# Redesigning an antibody against a bacterial A/B barrel protein

The target was a bacterial stress-response A/B barrel domain-containing protein.

Target sequence: MIEHIVLLAWKEGTPHAEQERLLRELLALKEQIPGIVSVSGGENFSARSQGYHHGFLVTFKDRASLDAYGPHKAHQRVVAQLQPVLQSILVLDFERATE

Starting antibody Fv, numbered sequentially along each chain: VH: QITLKESGPTLVKPTQTLTLTCTVSGFSLTDYSVHWIRQPPGKALEWLGVILSTGETDYNAAFMSRLTITKDNSKNQVVLTMNNMDPVDTATYYCARLIYFSPEENYWGQGTLVTVSS VL: DIQMTQSPSSLSASVGDRVTITCKASQDIFFILAWYQQKPGKAPKLLIYDASNRQTGVPDRFSGSGYGTDFTFTISSLQPEDIATYFCQQDLGYPYTFGQGTKLEIK

Predicted starting complex, target first:
């Protein structure tokens, strides 16, 4: 199992409805891209946020599924929409330690 | 060791179809995507397209009307087909294994120069 | 498409000099930028990925920095073997796009 974590910081002035719409687009990728075991995401309510407003987590069945996800047309379409409204991202990829 | 090697004709005439084969070793085409990139002499690299491990393709819009990428997983081969070649398509053609989230694991072929002239 | 504009187009420097090359993206690409070295007749060699990470086996004199649209590549002390063309690439989205290159010569 491969875990793919993305933290999202939106540009100042990005409407909250647009932030939520784009998060839903990311969550919907599970139905469009093979090899995704689960997705989750939501608004960050931590005081230790360092400016990151949302988190997004994808669990892949294997490394090959992660590697196919990146270039996939559905993923790239969402990336193009995120690009103009994101201030920063942070990405963490790891294999589950309990395996 | 991971390798990619481009093979095919080095000279084609205008209007002809170019077919290049990328033969891969050290990894499975069922696990990784392969890209085609070209470089006209003295100019910047141009991304042509990708074939995913699933067999799905994505093409640069500038070339997609005449570009096809296919593969045979059992032969470890990825094939570039480009129709209606023109002298401006003269370039070194590379195949590459590019990994979107782990670019440190990218591998490039040595490239093959294709000259288009009458 | 994301345009990558590189400066300067050519550069001449002496062994031991500090060399700086810049790359500007037409759109925000965060940290998702690579620097390549290419010698005549050879495939590109990845030096720096994700703006600042050195590839395995790349000497410490090579470094990169930047976030967003403005990126810098530095050779801290130029060596004779560093004669090459250097270029940046965004790998955020398709089509992948590349800088036009900086031809580096030793005088």
């Amino acid at each position: 199992m491969i875990e793919h974590i993305v933290l999202l910081a939106w540009k100042e002035g990005t409407p909250h409805a647009e932030q939520e719409r784009l998060l839903r687009e990311l969550l919907a990728l599970k139905e469009q891209i093979p090899g995704i075991v689960s997705v989750s995401g939501g608004e960050n309510f931590s005081a230790r946020s360092q400016g990151y407003h949302h988190g997004f987590l994808v669990t892949f069945k294997d490394r090959a599924s992660l590697d196919a996800y990146g270039p996939h047309k559905a993923h790239q379409r969402v990336v193009a929409q995120l690009q103009p409204v994101l201030q920063s991202i942070l990405v963490l990829d790891f294999e589950r330690a309990t395996e | 060791q991971i390798t990619l090697k481009e093979s095919g004709p080095t000279l084609v005439k205008p209007t002809q179809t170019l077919t290049l084969t990328c033969t891969v070793s050290g990894f499975s085409l069922t696990d990784y995507s392969v890209h085609w990139i070209r470089q006209p002499p003295g100019k910047a690299l141009e991304w042509l397209g990708v074939i995913l491990s699933t067999g799905e393709t994505d093409y640069n819009a500038a070339f997609m009307s005449r570009l096809t990428i296919t593969k045979d997983n059992s032969k470890n081969q990825v094939v570039l087909t480009m129709n209606n070649m023109d002298p401006v398509d003269t370039a070194t053609y590379y195949c590459a294994r590019l990994i979107y989230f782990s670019p440190e694991e990218n591998y490039w072929g040595q490239g093959t120069l294709v000259t288009v002239s009458s | 498409d994301i345009q990558m504009t590189q400066s300067p187009s050519s550069l001449s420097a002496s062994v031991g000099d500090r060399v700086t090359i810049t790359c500007k993206a037409s759109q925000d690409i965060f940290f998702i930028l690579a620097w390549y070295q290419q010698k005549p007749g050879k495939a590109p060699k990845l030096l720096i990925y994700d703006a600042s990470n050195r590839q395995t086996g790349v000497p410490d004199r090579f470094s990169g920095s930047g976030y967003g649209t403005d990126f810098t590549f530095t050779i801290s002390s130029l060596q004779p073997e560093d004669i090459a063309t250097y270029f940046c690439q965004q790998d955020l989205g398709y089509p992948y796009t590349f800088g036009q290159g900086t031809k580096l010569e030793i005088k």

Every structure and binding outcome here was computed, not measured.

## Variant 1: H:E56L and H:F101H

Both changes fell in the heavy chain (H: marks heavy, L: light, and target residues have no prefix). H:Glu56 in CDR-H2 hydrogen-bonded to His72, while H:Phe101 in CDR-H3 packed against His4, Leu66, Tyr69 and Gly70.

With these changes, the complex was predicted to form far less readily. No reliable structure emerged, so either the loss of a hydrogen-bonding group or the more polar ring could have been responsible.

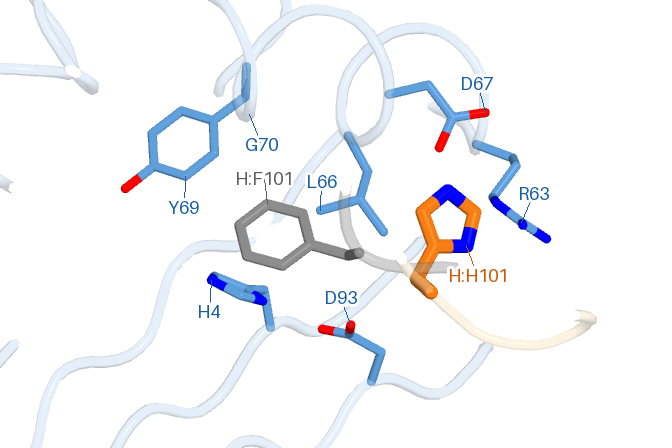
H:F101H laid onto the earlier pose, with the old side chain gray, the new one orange, and target residues including His4, Leu66 and Tyr69 blue. In every panel, a dashed line is a polar contact in that particular model; the text follows the consensus of the predictions, so the two can differ.

## Variant 2: H:E56L and L:D28R

Again from the start, leucine replaced the glutamate bonded to His72. Arginine replaced L:Asp28 in CDR-L1, which made a backbone hydrogen bond with Gln83.

Modelled with the target, this variant seemed a much weaker binder and had no dependable pose. The recurrence of H:E56L cast suspicion on it, but it was never tested alone.

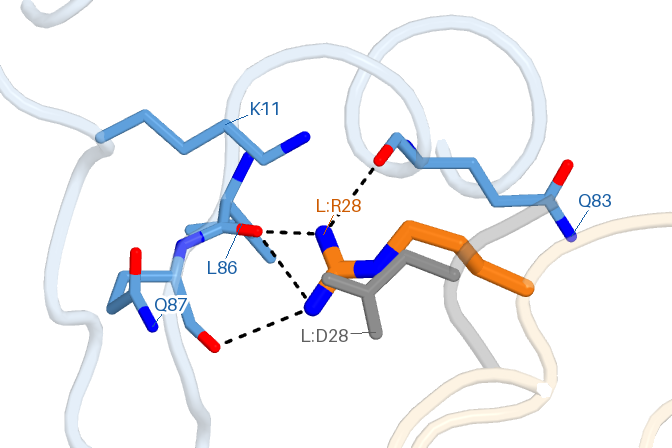
L:D28R beside the target's Lys11, Gln83, Leu86 and Gln87.

## Variant 3: H:Y100R and L:G93A

H:Tyr100 in CDR-H3 rested against Gly70 and His75, and L:Gly93 in CDR-L3 grazed Gln76. They became arginine and alanine.

The predicted verdict was a severely impaired binder, with its placement unresolved. A flexible, charged side chain may have been a poor substitute for a flat ring, though the two effects could not be separated.

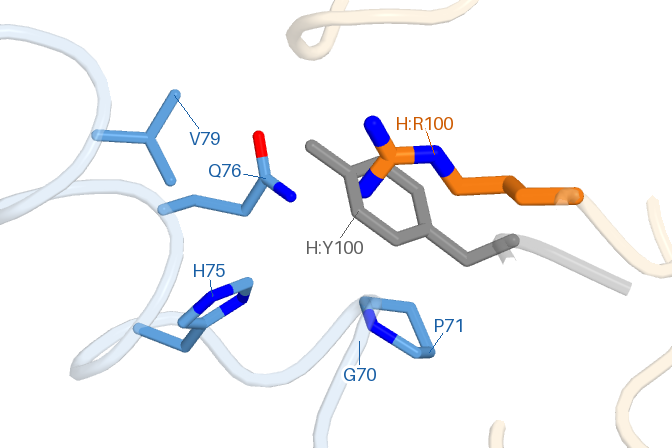
H:Y100R laid onto the earlier pose near Gly70, Pro71 and His75.

## Variant 4: H:Y100V

Here H:Tyr100 alone changed, trading the ring beside Gly70 and His75 for a small, branched valine.

For predicted binding, the change was highly detrimental. The contacts could not be trusted, but hydrophobic character alone was apparently insufficient. Glycine leaves a helix backbone exposed, and a broad ring can cover that surface better than valine can.

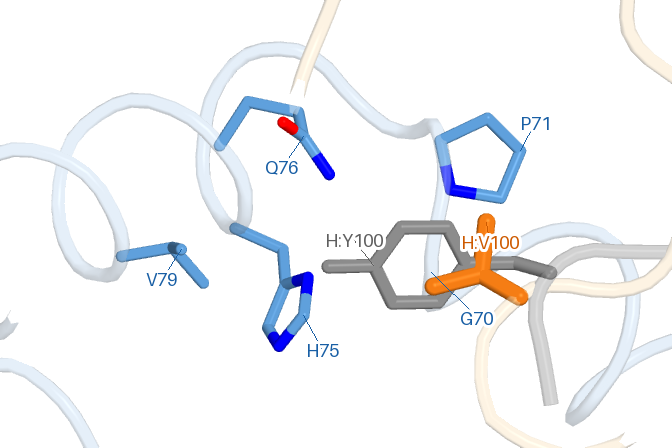
H:Y100V with the target's Gly70, Pro71 and His75.

## Variant 5: L:Q27T and L:F30N

In CDR-L1, threonine replaced L:Gln27, which touched Gln83. Asparagine replaced L:Phe30, which lay across Leu86, Gln87, Ser88 and Ile89.

The resulting complex was expected to form less readily. L:Thr27 stayed against Gln83 and hydrogen-bonded to it, while L:Asn30 bonded to the Leu86 backbone. However, the ring's packing disappeared, and framework residue L:Tyr67 lost contact with Ser88. The new polar bonds probably could not repay that lost surface.

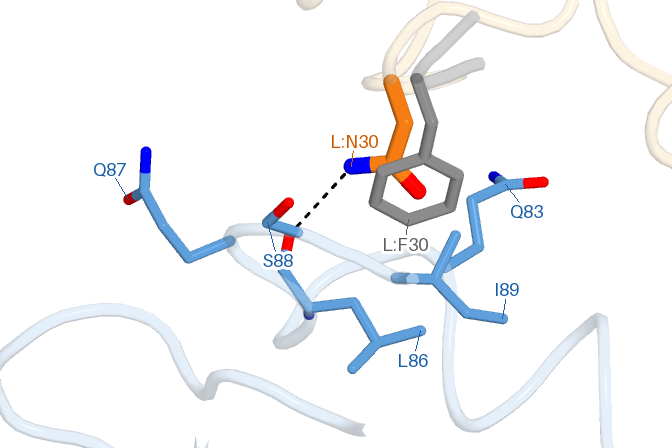
L:F30N beside the target's Leu86, Gln87, Ser88 and Ile89.

## Variant 6: H:I99T and L:Y94W

H:Ile99 in CDR-H3, lightly touching Arg63 and Asp67, became threonine. L:Tyr94 in CDR-L3, set against Pro71 and Gln76, became tryptophan.

In the model, this looked like a far weaker binder, without a convincing pose. Tryptophan may have been too bulky, or isoleucine may have helped support its loop.

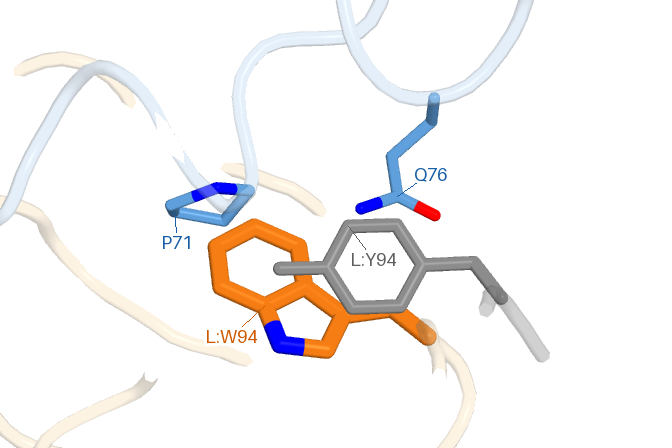
L:Y94W next to the target's Pro71 and Gln76.

## Variant 7: H:Y100N

Asparagine now replaced the tyrosine lying against Gly70 and His75.

The computed verdict was a badly impaired binder that could not be placed reliably. A short polar side chain was no more of a substitute than valine, suggesting that tyrosine's size and shape mattered.

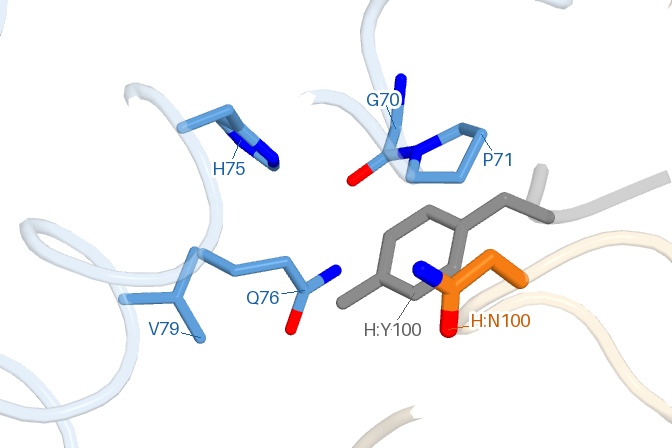
H:Y100N near the target's Gly70, His75 and Gln76.

## Variant 8: H:D31Y

H:Asp31 in CDR-H1, which sat against Ala64, became tyrosine.

As far as modelled binding went, this was very harmful. No trustworthy contacts were available to explain it, although a large ring might have crowded the helix. The starting design remained the running best.

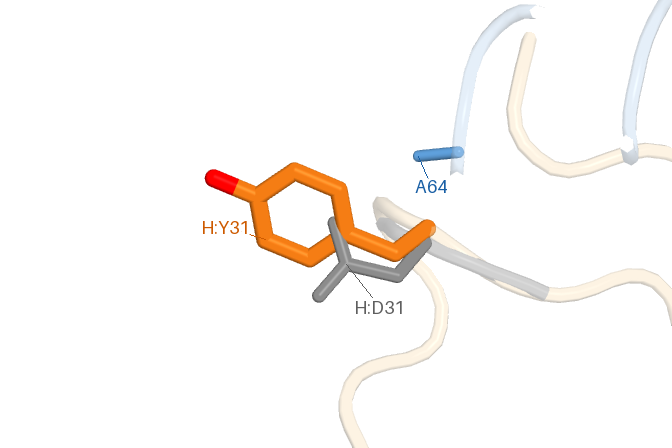
H:D31Y laid onto the earlier pose beside Ala64.

## Variant 9: L:G93L

Leucine replaced L:Gly93, adding a side chain where there had been only a glancing contact with Gln76.

With this change, the complex was predicted to form more readily. L:Leu93 packed against Val79, Ala80 and Gln83, and H:Phe101 gained contact with His75. Leucine probably helped by covering a largely nonpolar helical patch beyond glycine's reach. This variant became the running best.

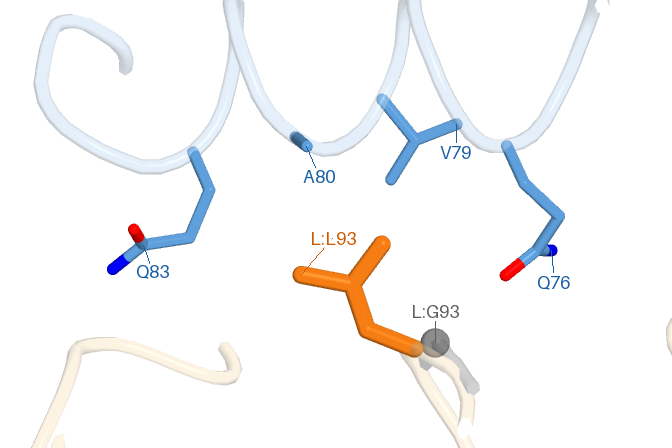
L:G93L among the target's Gln76, Val79, Ala80 and Gln83.

## Variant 10: H:L52Y and L:L92F

Two leucines became aromatic. H:Leu52 in CDR-H2 had contacted Pro71 and His72, and L:Leu92 in CDR-L3 had contacted Val79 and Gln83.

The modelled variant appeared to bind much more weakly than the running best, and its pose was uncertain. One or both sites may have lacked room for a rigid ring.

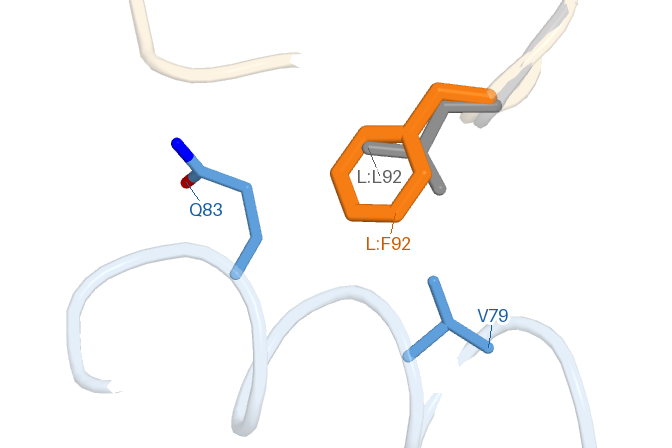
L:L92F laid onto the earlier pose beside Val79 and Gln83.

## Variant 11: L:F30V and L:L93F

L:Phe30, spanning Leu86 through Ile89, shrank to valine. L:Leu93, against Val79, Ala80 and Gln83, grew to phenylalanine.

The prediction was a greatly impaired binder. L:Val30 reached only Gln83, while L:Phe93 kept leucine's partners and added Gln76. In the heavy chain, H:Ser33 gained a hydrogen bond to Asp67 and H:Ser53 one to the Ala64 backbone, but H:Asp31 lost Ala64, H:Tyr100 lost His75 and H:Ser102 lost Arg63. Uncovering the target's strand may have been costly, or the larger ring may have shifted the antibody.

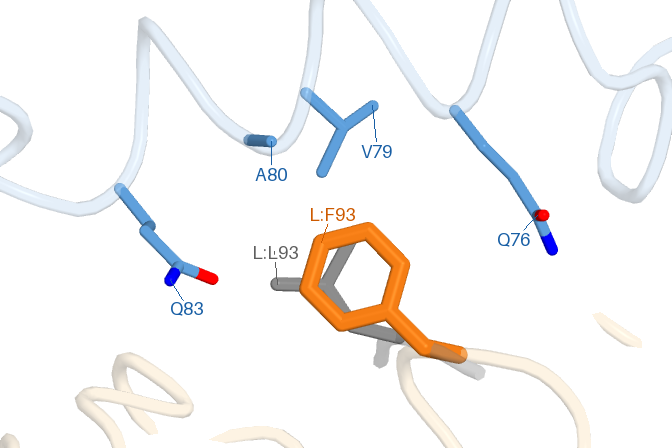
L:L93F with the target's Gln76, Val79, Ala80 and Gln83.

## Variant 12: H:F101Y

This change added a hydroxyl to H:Phe101, then nestled among His4, Leu66, Tyr69, Gly70 and His75.

For predicted binding, it was detrimental. Yet tyrosine retained those partners, reached Val91 and hydrogen-bonded to His75, so the contacts did not explain the result. One possibility was that stripping water from the hydroxyl cost more than the bond returned.

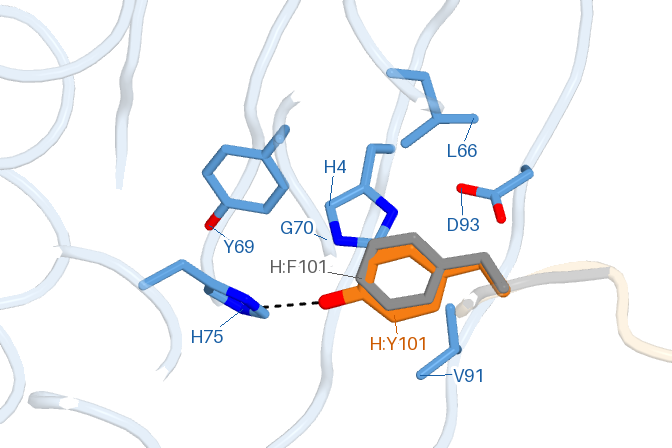
H:F101Y among the target's His4, Leu66, Tyr69, His75 and Val91.

## Variant 13: L:L92Q

Glutamine replaced L:Leu92, which leaned on Val79 and Gln83.

The altered complex was expected to form much less readily. L:Gln92 kept both contacts, adding a hydrogen bond to Gln83 and a backbone one to Gln76. H:Tyr100 gained Pro71 and L:Leu93 gained Gln76, while H:Phe101 lost His75. These contacts hardly accounted for so large a drop, though a polar amide may have suited Val79 poorly.

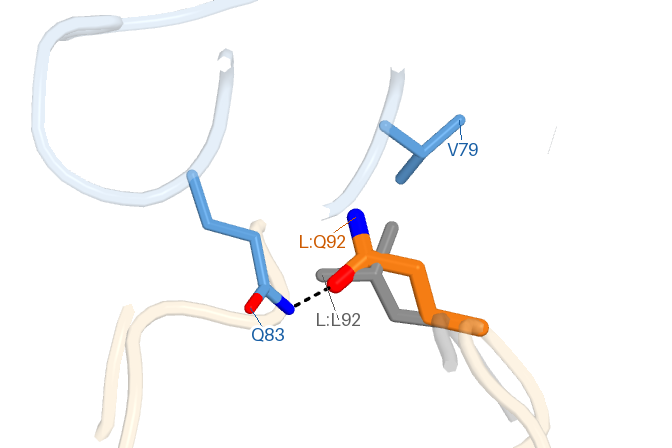
L:L92Q beside the target's Val79 and Gln83.

## Variant 14: H:T57D and H:D58N

In CDR-H2, H:Thr57 made a backbone hydrogen bond with Lys73, and H:Asp58 rested against the same lysine. The changes moved the negative charge from position 58 to 57.

Modelled with the target, this variant seemed a stronger binder. H:Asp57 formed a salt bridge with Lys73, while H:Asn58 still touched the lysine and bonded to the Pro71 backbone. H:Ser33 gained hydrogen bonds to Asp67 and H:Tyr100 reached Leu66, although H:Asp31 lost Ala64 and H:Phe101 lost His4 and Tyr69. Better charge placement was a plausible cause, but neither change was isolated. Both joined the running best.

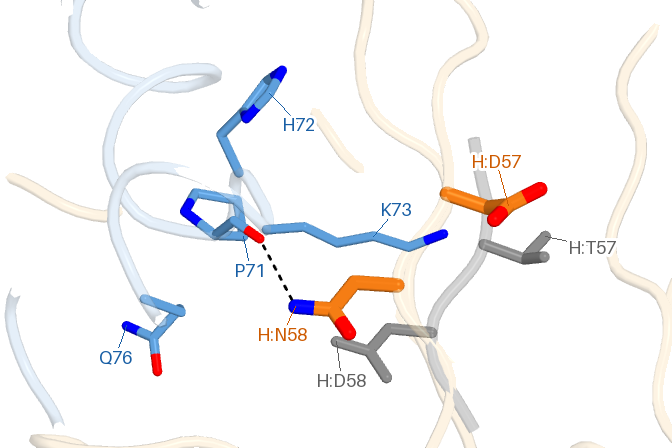
H:T57D and H:D58N near the target's Pro71, His72 and Lys73.

## Variant 15: H:D57K and H:Y100K

Lysines replaced both H:Asp57, the partner of Lys73, and H:Tyr100. That tyrosine now contacted Leu66, Asp67, Tyr69, Gly70 and His75, with a backbone hydrogen bond to Asp67.

The computed verdict was a severely impaired binder with no credible pose. Repulsion from Lys73 and loss of the ring were both reasonable suspects.

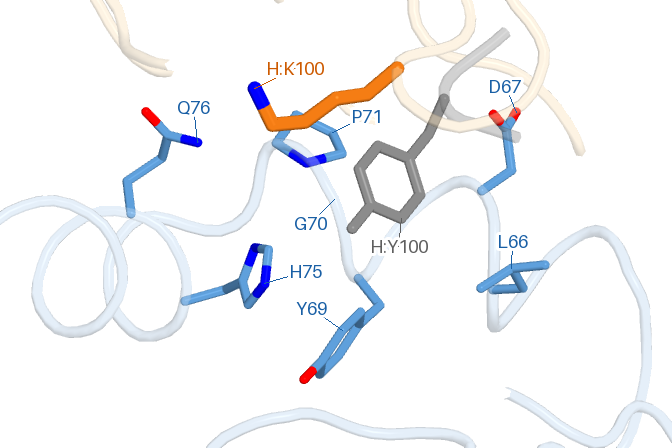
H:Y100K among the target's Leu66, Asp67, Tyr69, Gly70 and His75.

## Variant 16: L:F31Y and L:Y94L

L:Phe31 in CDR-L1, resting on Ile89, became tyrosine. Leucine replaced L:Tyr94, which touched Pro71 and Gln76 and made a backbone hydrogen bond with the latter.

For predicted binding, the pair was beneficial, and both were carried forward. L:Leu94 preserved the old contacts, while L:Tyr31 only brushed Ile89 and Val91. H:Glu56 gained Pro34, and L:Tyr67 lost Ser88. The contacts offered no clear explanation, though the smaller leucine may have fitted more comfortably.

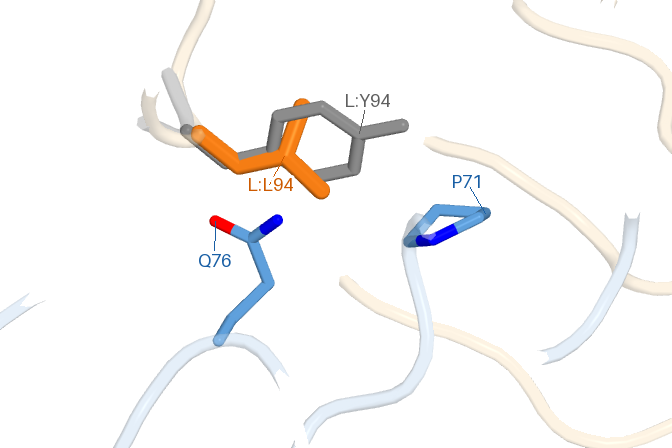
L:Y94L next to the target's Pro71 and Gln76.

## Variant 17: H:S53F and H:Y100A

H:Ser53 in CDR-H2, skimming Ala64 and Ala68, became phenylalanine. Alanine replaced H:Tyr100, removing the ring from Leu66, Asp67, Tyr69, Gly70 and His75.

This complex was predicted to form less readily, so the running best stood. H:Phe53 covered Ala64, Ser65 and Ala68, but H:Ala100 scarcely reached Gly70. H:Ser33 lost its bonds to Asp67, H:Ile99 gained packing there, H:Phe101 exchanged Arg63 for His4, and H:Glu105 formed a salt bridge with Arg63. The new contacts may have partly offset the missing tyrosine.

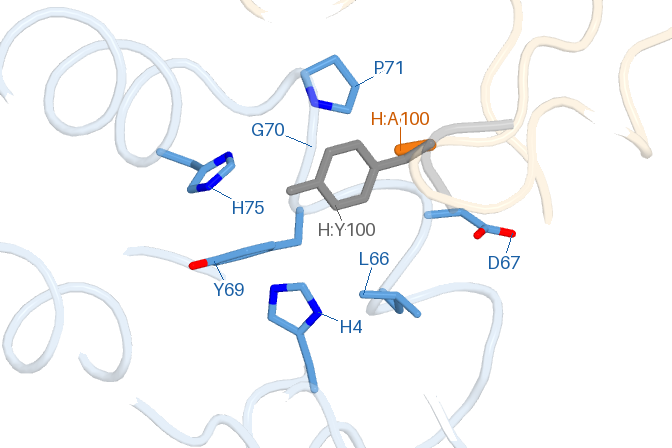
H:Y100A near the target's Leu66, Asp67, Gly70 and His75.

## The best design and what the target wants

Variant 16 was the best overall, carrying H:T57D, H:D58N, L:F31Y, L:G93L and L:Y94L. It was predicted to bind far better than the start, with a confidently modelled interface.

Final sequence: VH: QITLKESGPTLVKPTQTLTLTCTVSGFSLTDYSVHWIRQPPGKALEWLGVILSTGEDNYNAAFMSRLTITKDNSKNQVVLTMNNMDPVDTATYYCARLIYFSPEENYWGQGTLVTVSS VL: DIQMTQSPSSLSASVGDRVTITCKASQDIFYILAWYQQKPGKAPKLLIYDASNRQTGVPDRFSGSGYGTDFTFTISSLQPEDIATYFCQQDLLLPYTFGQGTKLEIK

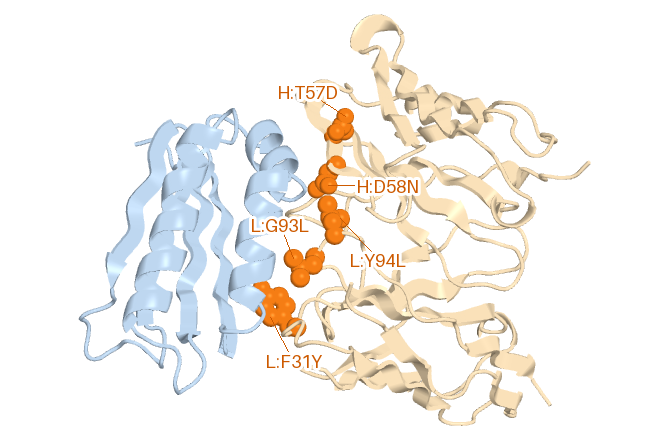
The final complex, with the target pale blue, the binder pale orange and side chains that differ from the start as orange spheres.

In CDR-H3, the predictions favored H:Tyr100 and H:Phe101 against the helix around Leu66 and Asp67. In the light chain, they favored leucines at L:92 and L:93 over Val79 and Gln83, with L:Phe30 covering Leu86 through Ser88. Leucine at L:94 was favored in combination with L:Tyr31.

Around this packing, the preferred design placed polar groups beside specific partners: H:Ser33 with Asp67, H:Glu56 with His72, H:Asp57 with Lys73 and H:Asn58 with the Pro71 backbone.

The predictions argued against removing the ring at H:100, putting tyrosine at H:31 or H:101, or putting glutamine at L:92. Less directly, they also argued against shrinking L:Phe30. Extra hydrogen bonds at hydrophobic positions repeatedly came with weaker predicted binding, so keeping well-fitted nonpolar side chains there looked like the safer choice.